A loop tryptophan is the most distinctive residue of this site on the proteinase inhibitor I42 chagasin domain-containing protein from Chitinophagaceae. The design facing it is a helical minibinder of 75 residues. Every structure and binding effect here comes from computation, not measurement.

Target sequence: MQEYQLSESDNGKKLQLKMDDHIVIKLPSSPGTGYNWEVQPNNHFMVSHQYTTQSDAGVGAGGMDVFELNPQTQVQNGSIRFIYRRAWEDASKAGKTFSISYQIQ

Starting binder: SEEEDLKLIIKFLKELYKANGGELTENIKDFLYEFAKHALEYVKKVKKEKPNMNEEEFKKVIIEFFKLLSEEEKQ

The two are predicted to dock like this:
């Protein structure tokens, strides 16, 4: 059992996973811009998504999208993609993307 | 009050998000709350010029804020 902790700098990383491995991806966001991270459809993992902030009363507090990925099936080649977009704009206007590729044994 | 304005902003954001096919999960509610605080700061600026806005005028101000955010990105 391995737990992988990934951040934005891990974009494009390739992982060798076992079915009992766990991935945590933390992607920062700026809530004042309206941008937020979203996972694209993927049936290789059970994905949970939480949004957290630094607790303060002021405008400008940083945001963090936290995704937890648990393998659901064996895969020879797979990828999972996340996009950084505003909910009221089309996905084609995403500002950033994050992806990883993997094998799940 | 600011509290009443914030609640109205959050309500409008939730309605808009759902109208665009979104699901109000807990992460989205938390995000919309944080974004609403930023929208409130813009509303406060507009209220200095227009202190007595009805609900329709209020919604227009929020849409104006969205446009400003998009224009800043292009520049």
């Amino acid at each position: 059992m391995q737990e992988y902790q990934l951040s934005e700098s891990d974009n494009g990383k390739k992982l060798q996973l076992k079915m009992d491995d766990h991935i945590v991806i933390k992607l920062p966001s700026s809530p004042g811009t309206g941008y937020n991270w979203e996972v694209q459809p993927n049936n290789h993992f059970m994905v949970s998504h939480q949004y957290t902030t630094q607790s303060d009363a002021g405008v400008g507090a940083g945001g963090m999208d936290v995704f937890e990925l648990n393998p659901q099936t064996q895969v020879q080649n797979g990828s999972i993609r996340f996009i950084y977009r505003r909910a009221w704009e089309d996905a084609s206007k995403a500002g950033k993307t994050f992806s990883i590729s993997y094998q799940i044994q | 009050s600011e509290e009443e304005d914030l609640k109205l902003i959050i309500k409008f954001l939730k309605e808009l998000y759902k109208a665009n096919g979104g699901e109000l999960t807990e992460n989205i509610k938390d995000f919309l709350y944080e974004f609403a605080k930023h929208a409130l700061e813009y509303v406060k600026k507009v209220k200095k010029e227009k202190p007595n806005m009805n609900e329709e005028e209020f919604k227009k101000v929020i849409i104006e804020f969205f446009k400003l955010l998009s224009e800043e990105e292009k520049q």

Binder helix 2 lays F31 against target P31, G34, Y35, N36 and Y51, with binder N27, D30, E34, F35 and H38 also in contact. On helix 3, F66 and L69 meet the target's tryptophan, W88, while E73 forms a salt bridge with target R86. Each step starts from the best design so far, and its mutations carry forward only if the prediction improves.

## Step 1: H38→K and F66→M

Against the target, the H38→K, F66→M variant is predicted to perform far worse than the starting design. Binder H38 originally rests on target G32, and binder F66 on target W88. Both rings become flexible chains, and the variant cannot be placed reliably. Losing flat contact surfaces may be the cause, though either mutation could be responsible.

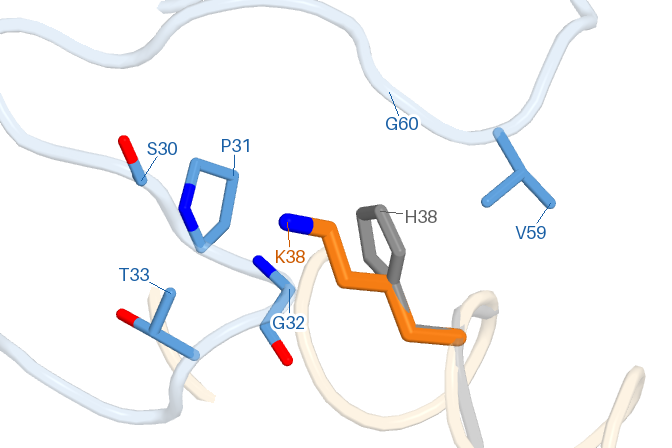
H38→K near target P31, G32 and T33, with the variant laid onto the earlier pose, the old side chain gray, the new one orange and target residues blue. Dashes in these pictures mark polar contacts in a single prediction; the text follows the consensus of the predictions, so the two can differ.

## Step 2: F31→R and K37→V

The F31→R, K37→V variant is expected to lose a great deal of affinity. Binder F31 lies at the heart of the interface, whereas K37 has no lasting target contact. No dependable pose emerges. A charge forced among the target's proline and tyrosine rings is the likelier problem, but the pair does not isolate it.

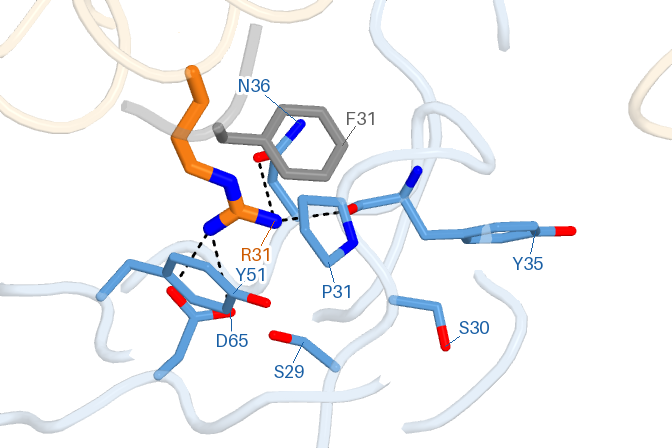
F31→R with target P31, Y35, N36 and Y51.

## Step 3: F31→Q

Introduce F31→Q alone and what you get is a steep decline in predicted binding. The model no longer settles on a bound arrangement. Glutamine is neutral, so avoiding a charge is not enough: the patch around target P31, Y35 and Y51 appears to need the broad, nonpolar face of phenylalanine.

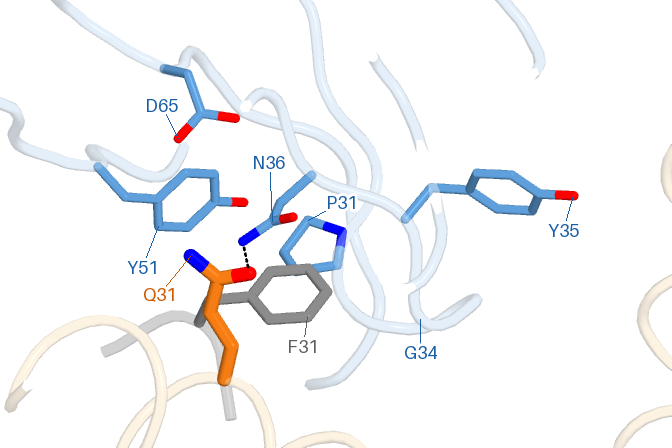
F31→Q with target P31, G34, Y35, N36 and Y51.

## Step 4: E72→Y

With E72→Y, modelled binding is greatly diminished. Binder E72, on helix 3, makes no consistent contact with the target, and the tyrosine variant has no trustworthy pose. The contacts do not explain this result, a reminder that a position outside the interface is not automatically free to change.

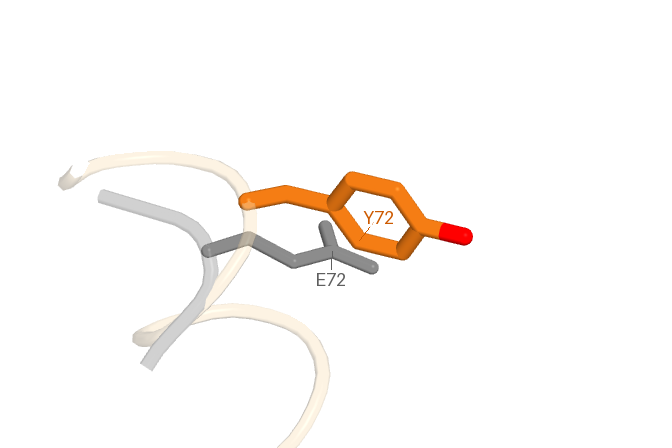
E72→Y, with no target residue close enough to be drawn.

## Step 5: L69→Y

The predicted affinity conferred by L69→Y trails that of the starting design. Binder L69 leans against target W88 and has a backbone hydrogen bond with target R86. The variant's placement is uncertain, but a longer, more rigid side chain with a polar tip may fit poorly in the space leucine occupies.

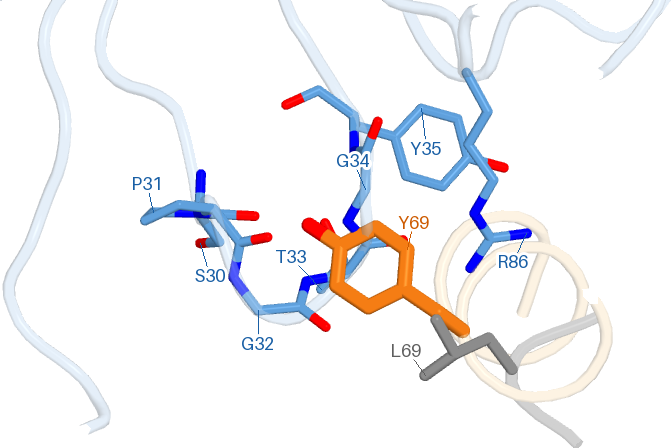
L69→Y laid onto the earlier pose, near target G32, G34, Y35 and R86.

## Step 6: K37→R and E73→S

The K37→R, E73→S variant is computed to be a weaker binder than the starting design, and its pose is unresolved. Binder K37 has no regular partner, but E73 touches and hydrogen-bonds to target Y35 while pairing with target R86. Serine lacks glutamate's reach and charge, which plausibly explains the loss, although K37→R may contribute.

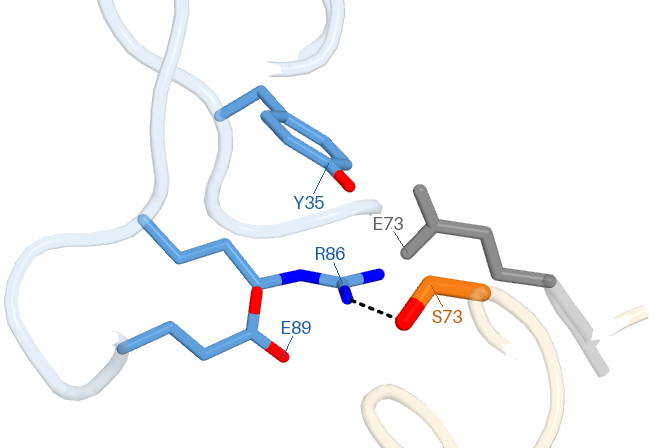
E73→S with target Y35, R86 and E89.

## Step 7: F66→Q

Against the target, the F66→Q variant performs far worse in the prediction than the starting design. Binder F66 offers target W88 an aromatic ring, and glutamine substitutes a smaller, polar amide. No convincing complex results, suggesting that, with the rest of this sequence unchanged, nothing makes up for the missing ring.

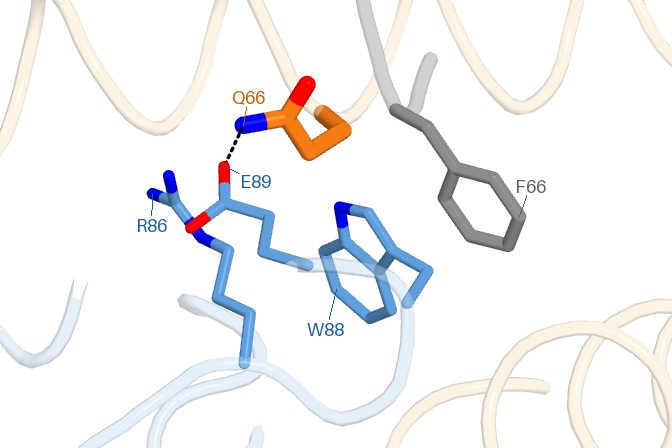
F66→Q with target R86, W88 and E89.

## Step 8: H38→Y

The H38→Y variant is expected to gain affinity for the target. Where histidine meets only target G32, binder Y38 covers both P31 and G32. The larger ring probably suits this loop because proline and glycine offer exposed surfaces for an aromatic face to lie against. Elsewhere, binder N20 gains a backbone hydrogen bond with target R85. H38→Y is kept, and this becomes the best design so far.

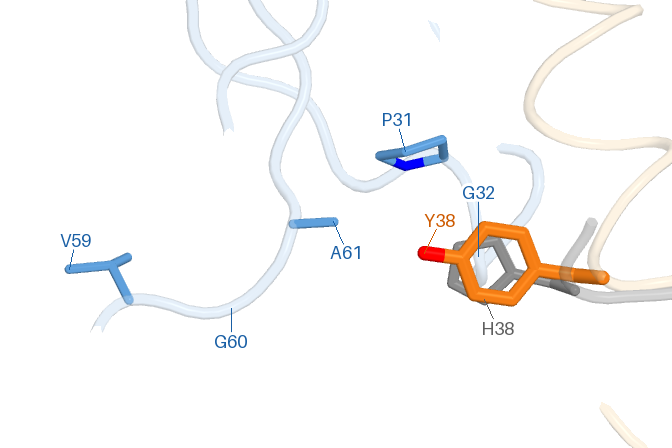
H38→Y with target P31, G32, V59, G60 and A61.

## Step 9: L16→M and F31→D

Introduce L16→M with F31→D and predicted binding falls sharply. On binder helix 1, residue 16 contacts target W88 as either leucine or methionine. Binder D31, however, retains only target N36 from phenylalanine's partners and sits near the negatively charged target D65. Lost packing and charge repulsion are the likely costs.

Binder N27 also loses its hydrogen bond to target H49 and its contact with Q50. New hydrogen bonds from binder N20 and S70 to the target's W88 loop apparently cannot compensate.

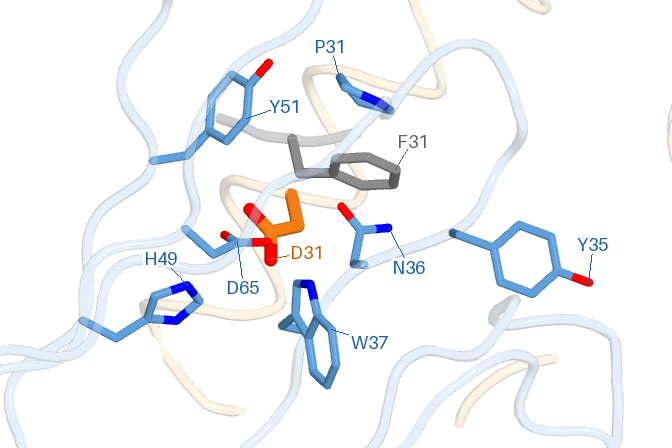
F31→D with target P31, Y35, N36, Y51 and D65.

## Step 10: F66→Y

In the F66→Y mutant, computed binding is severely diminished. Tyrosine preserves the ring that binder F66 sets against target W88 and adds only a hydroxyl, yet the binder has no well-defined placement. That hydroxyl may crowd its neighbors or lack a hydrogen-bonding partner.

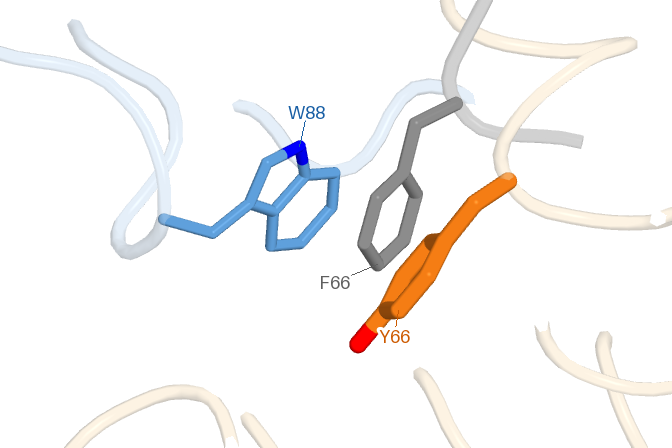
F66→Y beside target W88.

## Step 11: Y17→L and F35→I

The modelled affinity conferred by Y17→L and F35→I trails far behind that of the best design so far. In that design, binder Y17 hydrogen-bonds to target E38 and lies against E38 and A87, while binder F35 spans target G32, G34 and W88. The variant yields no reliable pose. Both replacements are hydrophobic but probably lack the reach of the rings, and their separate effects are unknown.

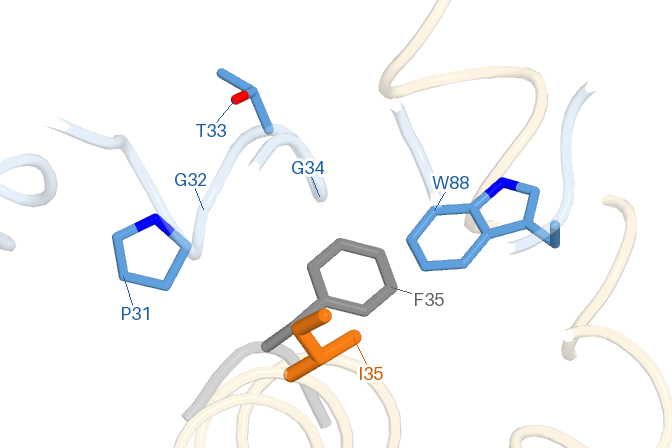
F35→I with target G32, G34 and W88.

## Step 12: E34→M and F66→L

The E34→M, F66→L variant is predicted to be a much weaker binder than the best design so far. Binder residue 34 shifts its contact from target T53 to P31, and binder L66 still reaches target W88. Binder N20 and S70 gain hydrogen bonds, while N27 loses touch with target Q50. A looser hold on the target's strand, or a smaller surface against its tryptophan, could account for the drop.

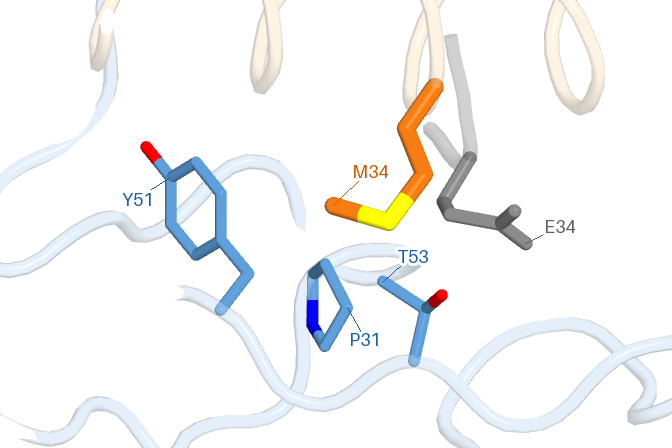
E34→M with target P31, Y51 and T53.

## Step 13: F31→Q

Against the target, F31→Q, now made alongside binder Y38, is predicted to perform far worse than the best design so far. As in step 3, no credible pose replaces the one with phenylalanine among target P31, Y35 and Y51. The added coverage from binder Y38 seems no substitute for that central ring.

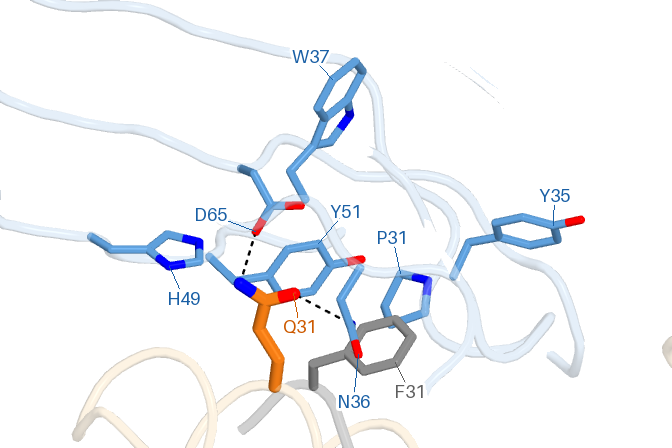
F31→Q with target P31, Y35, N36, H49 and Y51.

## Step 14: Y38→W

The Y38→W variant is expected to lose much of its affinity. Binder Y38 lies over target P31 and G32, but with tryptophan the bound arrangement becomes uncertain. Since tyrosine outperforms both the smaller histidine and the larger tryptophan, this loop appears to select for a particular size and shape.

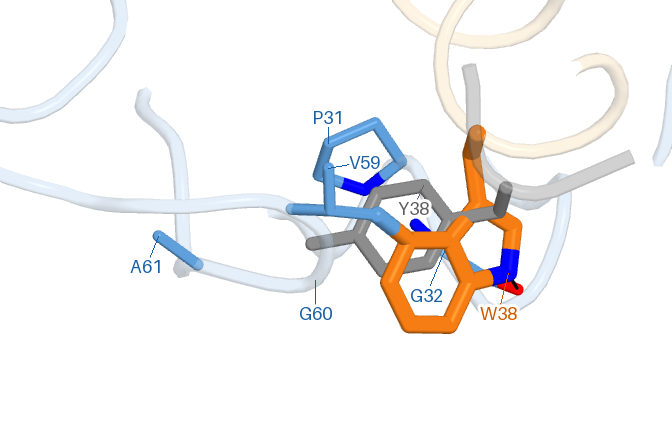
Y38→W with target P31, G32, V59, G60 and A61.

## Step 15: E34→F

Introduce E34→F and the result is a large decline in modelled binding. Binder E34 rests against target T53, whereas phenylalanine finds no stable partner. The hydrogen bond from binder N27 to target H49 also moves to that residue's backbone. The mutation probably leaves a hydrophobic ring exposed where glutamate can both touch the target and stay hydrated.

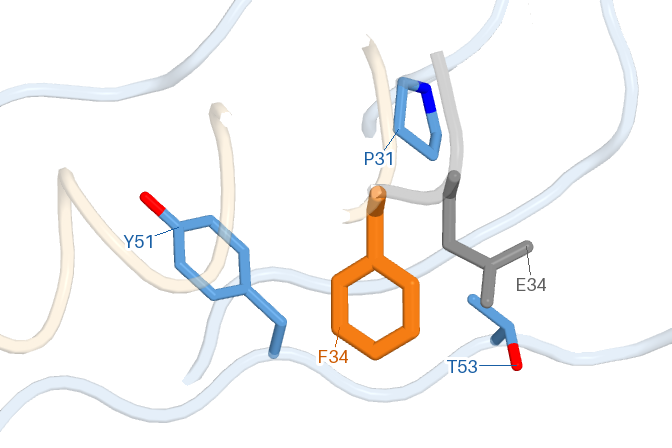
E34→F with target P31, Y51 and T53.

## Step 16: L16→M and E34→H

With L16→M and E34→H, predicted binding is heavily diminished. Beforehand, binder L16 touches target W88 and binder E34 touches target T53; afterward, the complex is too uncertain to read. Another loss with E34 replaced fits a preference for glutamate, but L16→M has not been tested alone and may share the blame.

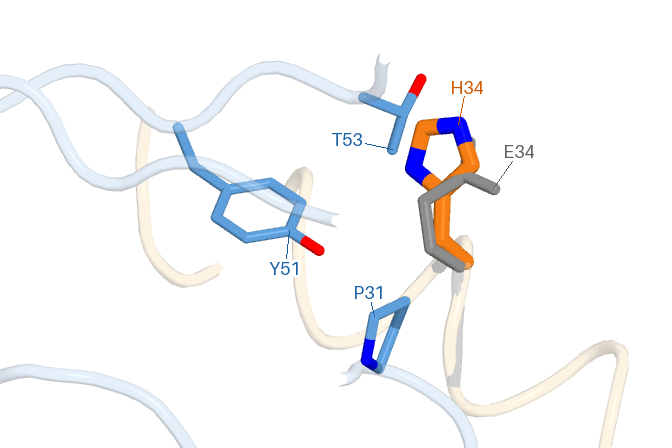
E34→H laid onto the earlier pose, near target P31, Y51 and T53.

## Step 17: F65→Y and F66→Q

The predicted affinity conferred by F65→Y and F66→Q exceeds that of the best design so far, and both mutations are kept. Binder F65 has no persistent target contact, while Y65 just grazes target G32. Binder Q66 stays against target W88 and adds a backbone hydrogen bond with it.

Elsewhere, binder N20, N27 and E34 gain contacts with target A87, Y51 and P31, respectively. Binder Y17 lets go of target E38, and binder N20 loses its bond with target R85.

F66→Q alone gives a large predicted loss in step 7, so context matters. Binder Y65, Y38 or both may let the helices settle in a way that accommodates glutamine, but neither new mutation can take sole credit.

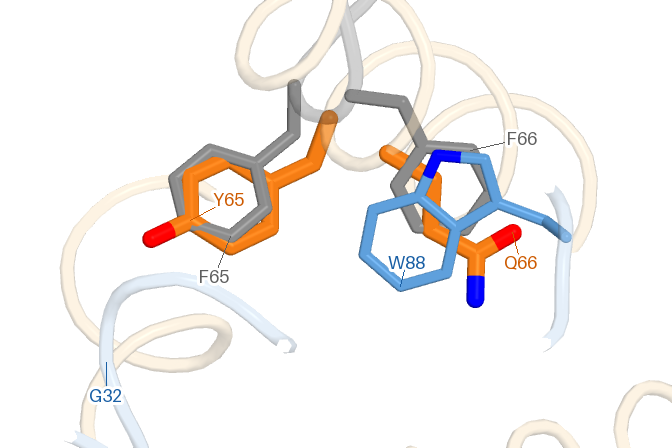
F66→Q and F65→Y with target G32 and W88.

## The resulting design

The overall best design carries H38→Y, F65→Y and F66→Q. It is predicted to bind far better than the starting design, with a confidently modelled interface.

Final binder: SEEEDLKLIIKFLKELYKANGGELTENIKDFLYEFAKYALEYVKKVKKEKPNMNEEEFKKVIIEYQKLLSEEEKQ

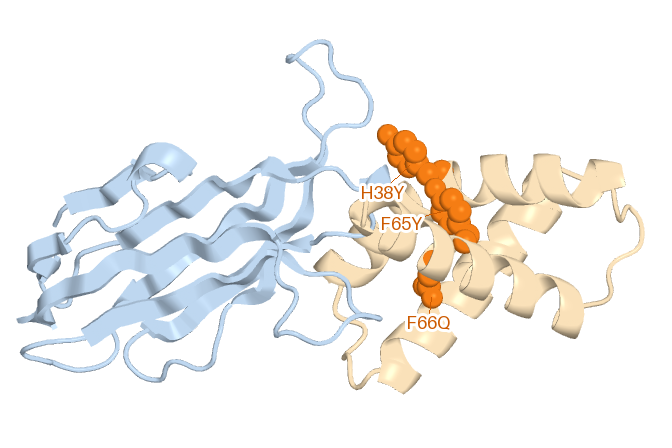
The whole final complex, with the target pale blue, the binder pale orange and the side chains changed by H38→Y, F65→Y and F66→Q as orange spheres.

## What this target wants

The predictions favor aromatic rings on binder helix 2 covering the target's P31 to Y35 stretch. Binder F31 has the clearest support, since every variant with a polar or charged residue there fares far worse. Binder F35 links that stretch to target W88, and tyrosine is the best residue tried at position 38, where it ends up against target P31, G32 and A61.

Around target W88, the models favor leucine at binder position 69 and either phenylalanine at 66 or, better, glutamine accompanied by Y65 and Y38. Polar binder residues complete the rim: N27 hydrogen-bonds to target H49, E34 rests on target P31 and T53, S70 bonds to target W88 and E89, and E73 engages target Y35 and R86, despite lying near the like-charged E89.

On the binder, the predictions argue against tryptophan at 38, phenylalanine at 34, and tyrosine at 66, 69 or 72. Paired mutations also caution against an acid at 31, close to target D65, and against shortening binder Y17, F35 or E73. They favor rings sized to the surface they cover, with each substitution judged alongside its neighbors.